# Reading a minibinder's interface with Mediator subunit 15a

The binder covers a long stretch of the target's surface, where helices and their connecting loops display hydrophobic side chains among charged ones. The target is mediator of RNA polymerase II transcription subunit 15a-like isoform X1 from Vicia villosa, possibly a single domain of it. The binder is a 94-residue minibinder that meets it with two helices.

Target sequence: MDTNNVTQNEGDWKANLRPGVREGVLRIIMNRLKQHIPIVSVQEESDEFRKIVQKIEEDIFSVATSKAQYLRAIVCKTRQITRCQDMLEHIIHEMQNGLDISNF

Starting binder: SKMSKKERKRKRRRLKRILRRLKKVLRKLIPNLELLQEILRILKPRLAKESDKKKKKRLIRMIRKVKKQIVEVLKQIKIARKAMRIVRRQIKKI

Structure prediction before any mutation:
Amino acid sequence: MDTNNVTQNEGDWKANLRPGVREGVLRIIMNRLKQHIPIVSVQEESDEFRKIVQKIEEDIFSVATSKAQYLRAIVCKTRQITRCQDMLEHIIHEMQNGLDISNF
Amino acid sequence: SKMSKKERKRKRRRLKRILRRLKKVLRKLIPNLELLQEILRILKPRLAKESDKKKKKRLIRMIRKVKKQIVEVLKQIKIARKAMRIVRRQIKKI
């Protein structure tokens, strides 16, 4: 008799999400991937790249239970999209030249 | 050792600072590797299902680029881990 009330609330945050939020999230992920992970070199690859971004966002959206949880997961995802090659090279250079540590 | 007390203290602080920076780099490299692997897991099934010759060619190029990035990140993780072991030994030695 009360089963209808249990299922109603878990989907409501998705229905109440302001229009354009998901499109904005897709643009954020796409821009960060283009900037930091150079897997698109020609315009023809842009459609496949967009599908990658859509799949990443869709996987997060499908399992999120609130707007806050969804946005936190998006923030965590964008942090994964960070190159640190230059930072490591600088540290190794300092070890080799400043501390005479050379056996890598 | 022939280093002065002041020189040993300075070297120890410098080594500890380097260790903290290496830990920070690893905390970024491992999630970055996971993302690249996720991208590869998305691309491979799409290549297998794709029948259009031009689209297959694009997917193959993208997969190659992702695999190349994975190799580079794995190399960086290995270097960072080795560097951390060396720095830890140096700190103990001083």

Every structure and every effect on binding here comes from computation, not experiment. Each mutant is built from the incumbent, the best design so far, and compared with it. Swaps always name binder residues.

## The middle of helix 1

Problem: The swaps R21F, N32S and L35V would impair predicted recognition of the target. True?

Solution: True, and severely. F21 cannot keep arginine's salt bridge to target E94, S32 loses the hydrogen bonds to the backbone of target Q80 and T82, and the shorter V35 no longer reaches target I37. Any of these losses could contribute.

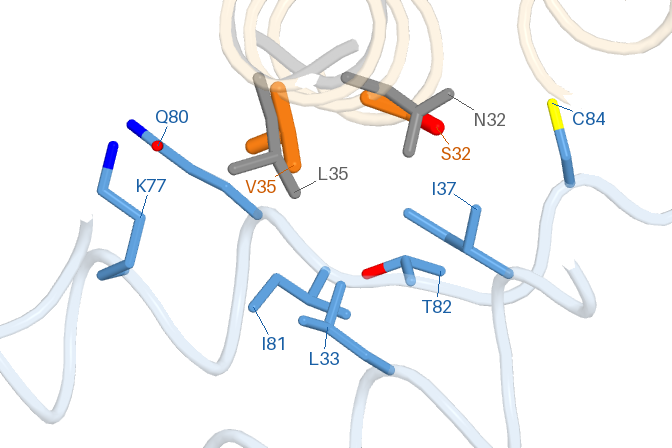
L35V and N32S near target I37, Q80, I81 and T82, with old side chains gray, new ones orange and target residues blue. Each close-up shows one of several predicted models, with close polar atoms joined by dashes; the text follows the consensus of the predictions, so the two can differ.

Problem: Is the L22I variant predicted to bind less well than the incumbent?

Solution: No, about as well. Both side chains rest against target I91, so either branching pattern seems to suit this hydrophobic spot.

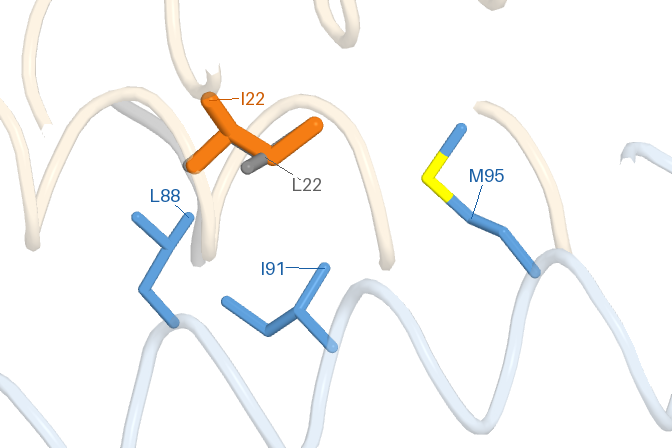
L22I with target L88, I91 and M95.

Problem: Going by the model, should L35T, together with R61K and V66H in helix 2, be avoided?

Solution: Yes, predicted binding drops sharply. L35 touches target I37, Q80 and I81, whereas the smaller, polar threonine keeps only I81. H66 still meets target I39, and K61 gains a salt bridge to target E44. Lost packing at position 35 is a plausible cause, though it is not isolated.

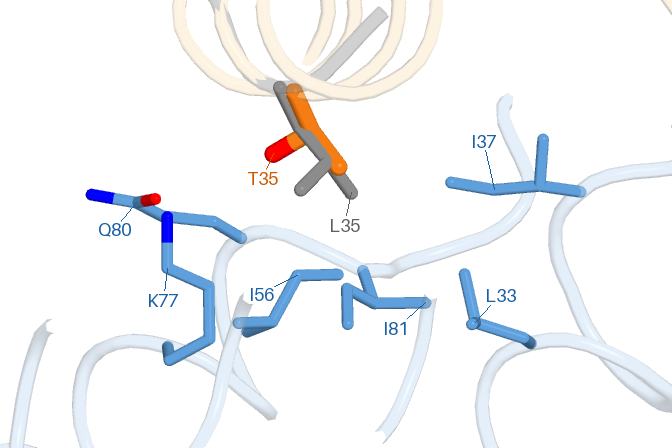
L35T with target I37, Q80 and I81.

## Around target E94, M95 and L99

Problem: Is the helix 1 combination R14F, R21L and I42Q predicted to be deleterious to binding?

Solution: Yes, deleterious. Both arginines give up salt bridges to target E94, and position 14 also loses its hydrogen bond to the backbone of target G98. Binder R17 picks up a bridge to E94, apparently without making up the difference. Q42 retains isoleucine's contacts with target I52 and K55.

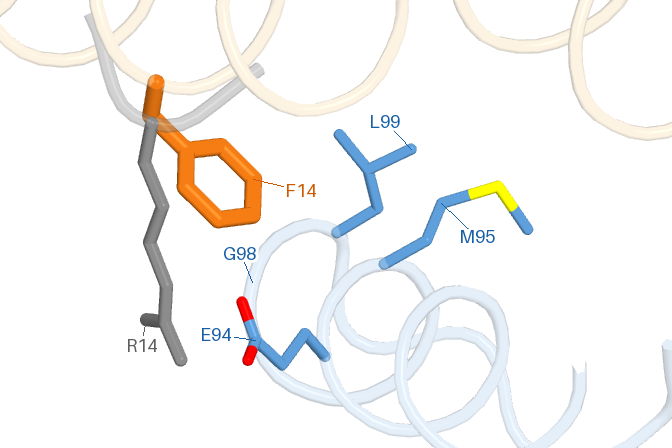
R14F with target E94, G98 and L99.

Problem: In the computational model, do R14K, L59M and A83V tighten or loosen the complex?

Solution: Neither; it holds about as well. K14 keeps only its contact with target L99. In helix 2, M59 lies against target E48 as leucine does, while the larger V83 adds target I92 to M95 and F104. Gains and losses may cancel, or each may matter little.

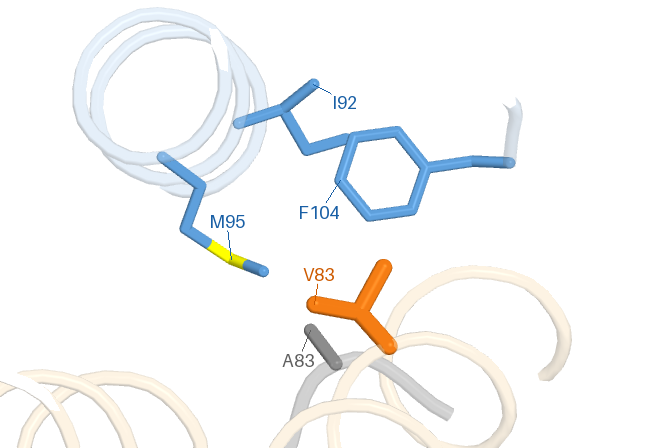
A83V with target I92, M95 and F104.

Problem: I18V, in helix 1, would impair modelled recognition of the target. True?

Solution: Not true; recognition stays steady. Valine, one carbon smaller, lets go of target E94 but keeps M95, which may be the more useful partner for a hydrophobic side chain.

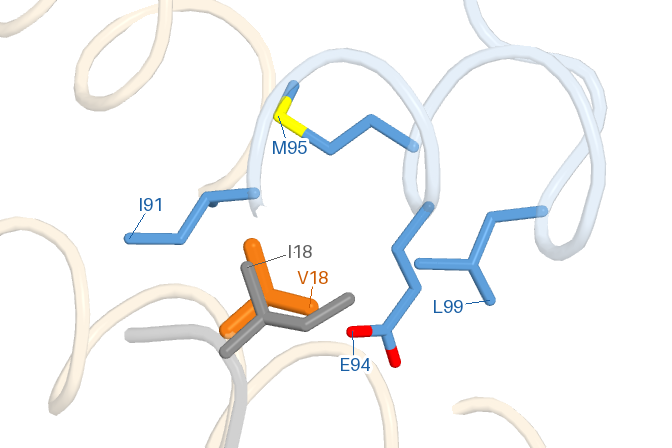
I18V with target E94 and M95.

Problem: Would a mutant with L15Y, L35A and M62F be expected to bind less well than the incumbent?

Solution: Yes, far less well. The aromatics extend their reach, Y15 adding target I101 and F62, in helix 2, adding target I52. A35, however, loses target I37 and only grazes Q80 and I81. Shrinking L35 again accompanies a large loss, although the bulkier rings could also be responsible.

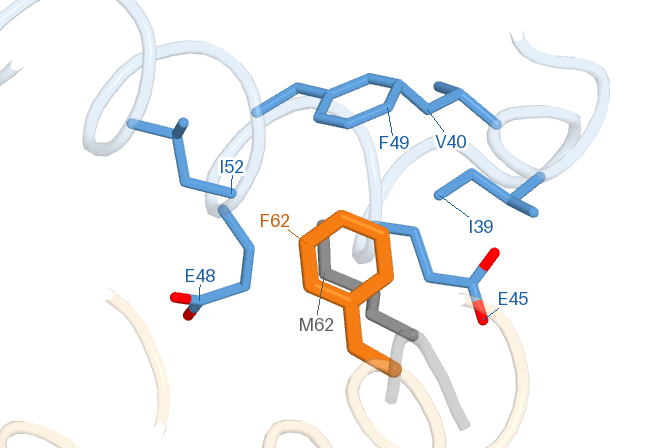
M62F with target E48, F49 and I52.

## The flanks of the two helices

Problem: Do the predictions argue for avoiding the combination R46Q, Q69Y and K82W?

Solution: Not necessarily; it is neutral. Q46, in helix 1, stays against target K51. In helix 2, Y69 gains packing with target I37 and I39 and a hydrogen bond to the backbone of P38. W82 trades lysine's hydrogen bonds to the backbone of target N103 and F104 for contact with M95. These exchanges may offset one another.

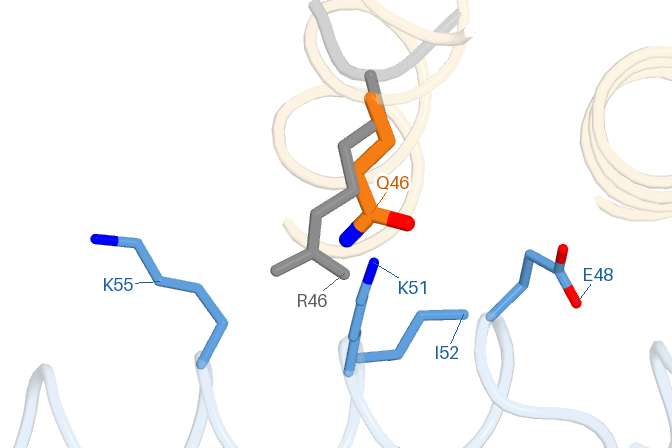
R46Q with target E48 and K51.

Problem: Is E34D, in helix 1, deleterious to computed binding?

Solution: No, it is neutral. Both acidic side chains merely brush target Q80, so shortening this one has little to disturb.

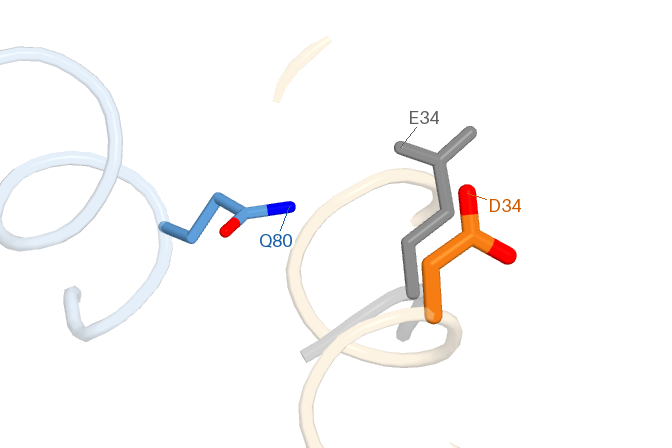
E34D with target Q80.

Problem: Does I79L, in helix 2, tighten or loosen the modelled complex?

Solution: Neither. Leucine covers target L88 and I92 just as isoleucine does, suggesting that greasy bulk matters more here than exact shape.

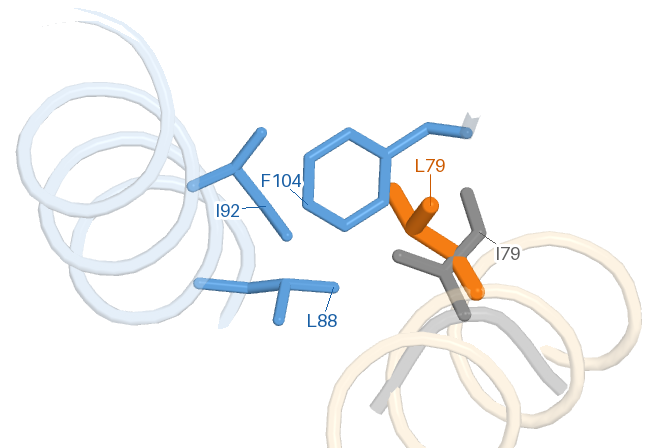
I79L with target L88, I92 and F104.

Problem: R14K, V25Y and L29V, all in helix 1, would impair predicted recognition. True?

Solution: Not true; recognition holds steady. V29 withdraws from target C84, but Y25 reaches it while keeping M87 and L88, perhaps compensating. K14 hardly meets the target, so arginine's salt bridge and hydrogen bond look dispensable in this setting.

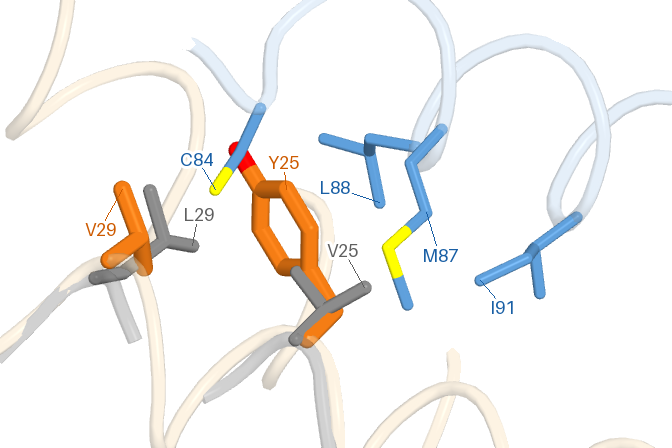
V25Y and L29V with target C84, M87 and L88.

## Along helix 1 to target I52

Problem: Would the K11E, L36A and I42V variant bind less well than the incumbent in the model?

Solution: Yes, by a wide margin. E11 leaves target L99, A36 falls short of target I37, and V42 keeps target I52 but loses K55. Other mutants lose the L99 contact of position 11, or the I37 contact of position 36, with little effect. The cause may therefore be cumulative, or involve the charge reversal near acidic target D100.

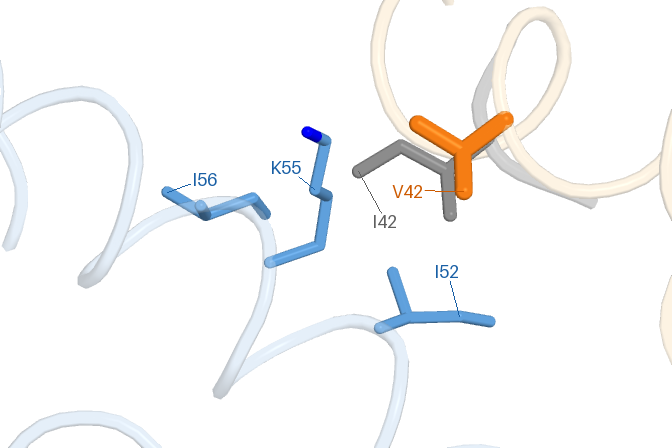
I42V with target I52 and K55.

Problem: On computed evidence, should L22P be avoided?

Solution: Yes, predicted binding drops. P22 still touches target I91, but proline lacks the backbone NH that a helix needs. Strain in helix 1 is a likely explanation, consistent with binder R14 and I18 losing their contacts with target E94.

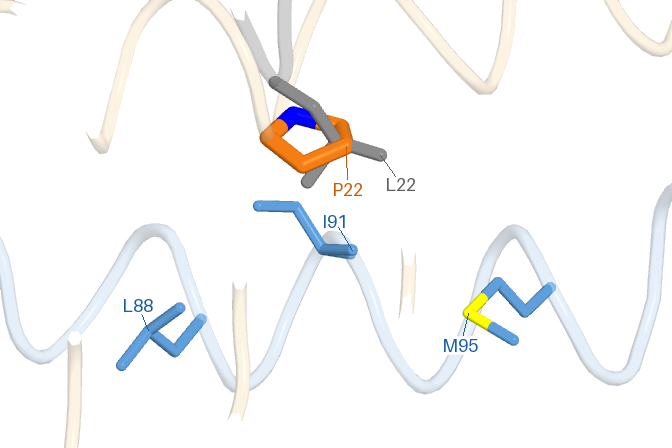
L22P with target L88, I91 and M95.

Problem: Is I42E predicted to be deleterious to binding?

Solution: No, it is neutral. Glutamate still leans on target I52, presumably through its methylene groups, and gives up packing with K55 without forming a salt bridge. Position 42 apparently need not be hydrophobic.

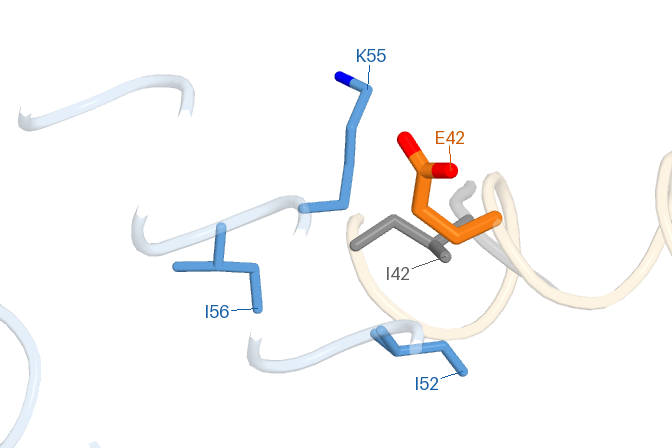
I42E with target I52 and K55.

Problem: In the model, does I42L, joined by M62K and K82E in helix 2, tighten or loosen the complex?

Solution: It loosens it greatly. The mutant has no reliable predicted placement, so its contacts cannot explain the result. In the incumbent, M62 lies against target E48 and F49, and K82 bonds to the target's terminal backbone. A charge beside F49, or an acid near the terminal carboxylate, could be unfavorable.

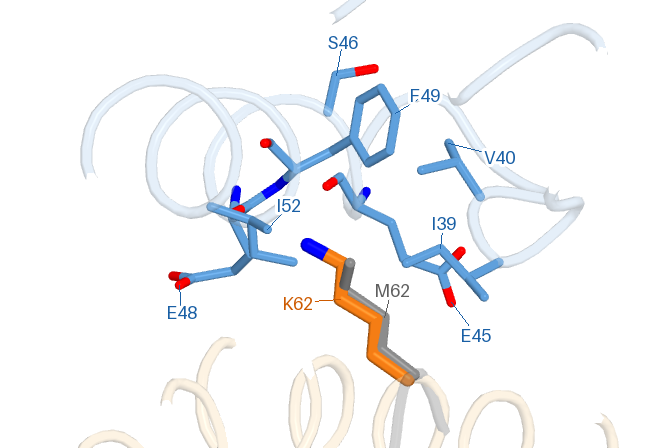
M62K, with the mutant laid onto the incumbent's pose, near target E48, F49 and I52.

## Beside the target's loops

Problem: Q69H, in helix 2, would impair computed recognition of the target. True?

Solution: Not true; recognition is much the same. Glutamine only skims target P38, while the histidine ring settles against target I37. An added contact at this edge does not seem to be enough for a gain.

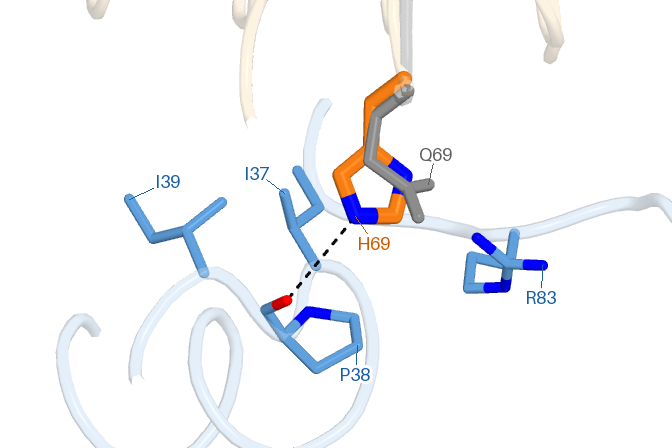
Q69H with target I37, P38 and I39.

Problem: Is the N32R variant expected to bind less well than the incumbent?

Solution: No, about as well. This helix 1 position exchanges hydrogen bonds to the backbone of target Q80 and T82 for one to the backbone of target H36. The longer donor seems to find an adequate substitute.

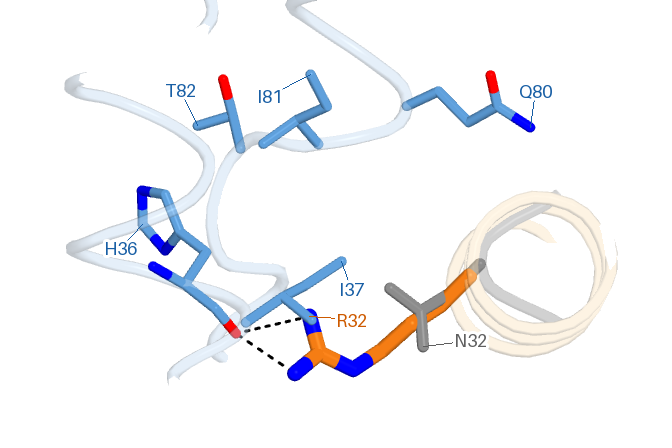
N32R with target H36, Q80 and T82.

Problem: According to the model, should the combination L15A, K24R and R58E be avoided?

Solution: No, it boosts predicted binding, and this mutant becomes the incumbent. In helix 2, R58 scarcely reaches target E44, whereas E58 hydrogen-bonds to target S46 and lies against E48. In helix 1, A15 still touches target L99, and position 24 has no lasting contact either way. Binder K11 gains a salt bridge to target D100, while R14 loses its bridge to E94. The smaller A15 may let the helix settle differently, but no single swap can take the credit.

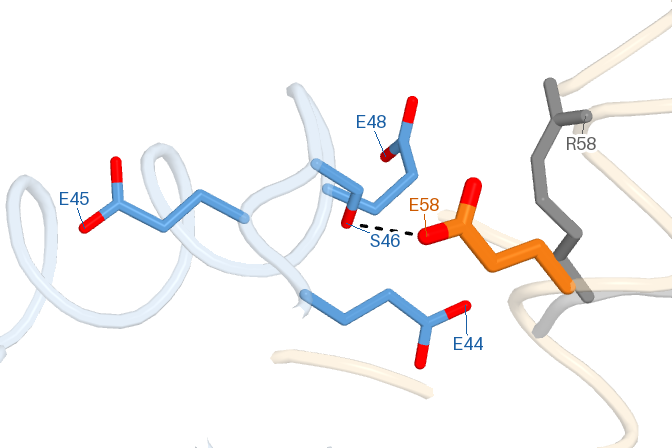
R58E with target E44, S46 and E48.

Problem: Is L43I, in helix 1, deleterious to predicted binding?

Solution: No; it is advantageous, and it is carried forward. Both isomers pack against target I52. Binder R46 is no longer close in charge to target K51, which may ease repulsion, but binder I39 loses its contact with I52. The contacts do not clearly explain the gain.

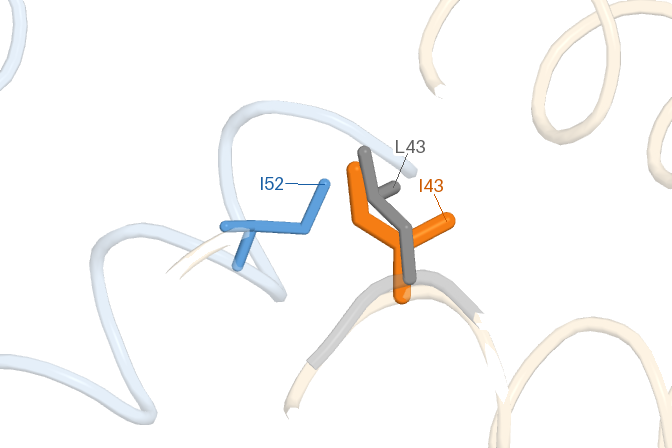
L43I with target I52.

## What the target asks of a binder

The best design carries L15A, K24R, L43I and R58E. It is predicted to bind far better than the starting binder, with a confidently modelled interface.

Final binder: SKMSKKERKRKRRRAKRILRRLKRVLRKLIPNLELLQEILRIIKPRLAKESDKKKKKELIRMIRKVKKQIVEVLKQIKIARKAMRIVRRQIKKI

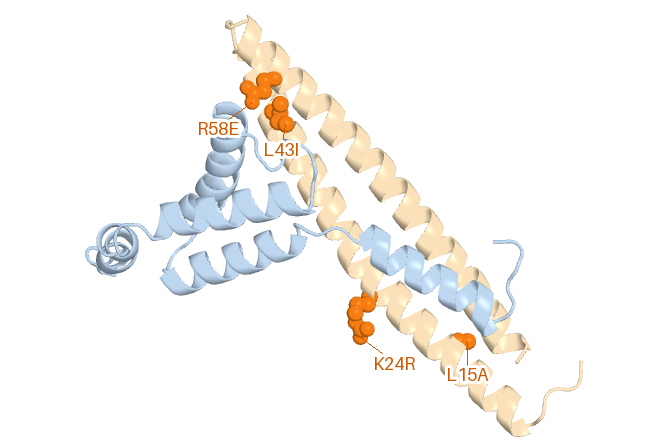
The final complex, with the target pale blue, the binder pale orange and the side chains that differ from the start as orange spheres.

The predictions favor a long hydrophobic face. Binder I18, L22, V25, I79, A83, I86 and V87 cover the target surface running from M87 and L88 through I91, I92 and M95 to L99 and F104. Conservative swaps are tolerated at 18, 22 and 79. Binder L35 and L36 meet target I81 and I37, while M62 and I43 cover target F49 and I52, with isoleucine preferred to leucine at 43.

Around this face, the favored design has K11 paired with target D100, R21 with target E94, and a hydrogen-bond donor at 32 facing the target's backbone. A15, R24 and E58 are supported only as a group. Positions 34, 42 and 69 show room for variation.

The predictions argue against proline at 22. They also counsel caution about shrinking L35, replacing R21 with a hydrophobic residue, shortening L36 or changing M62, though each of those warnings rests on mutants with several swaps.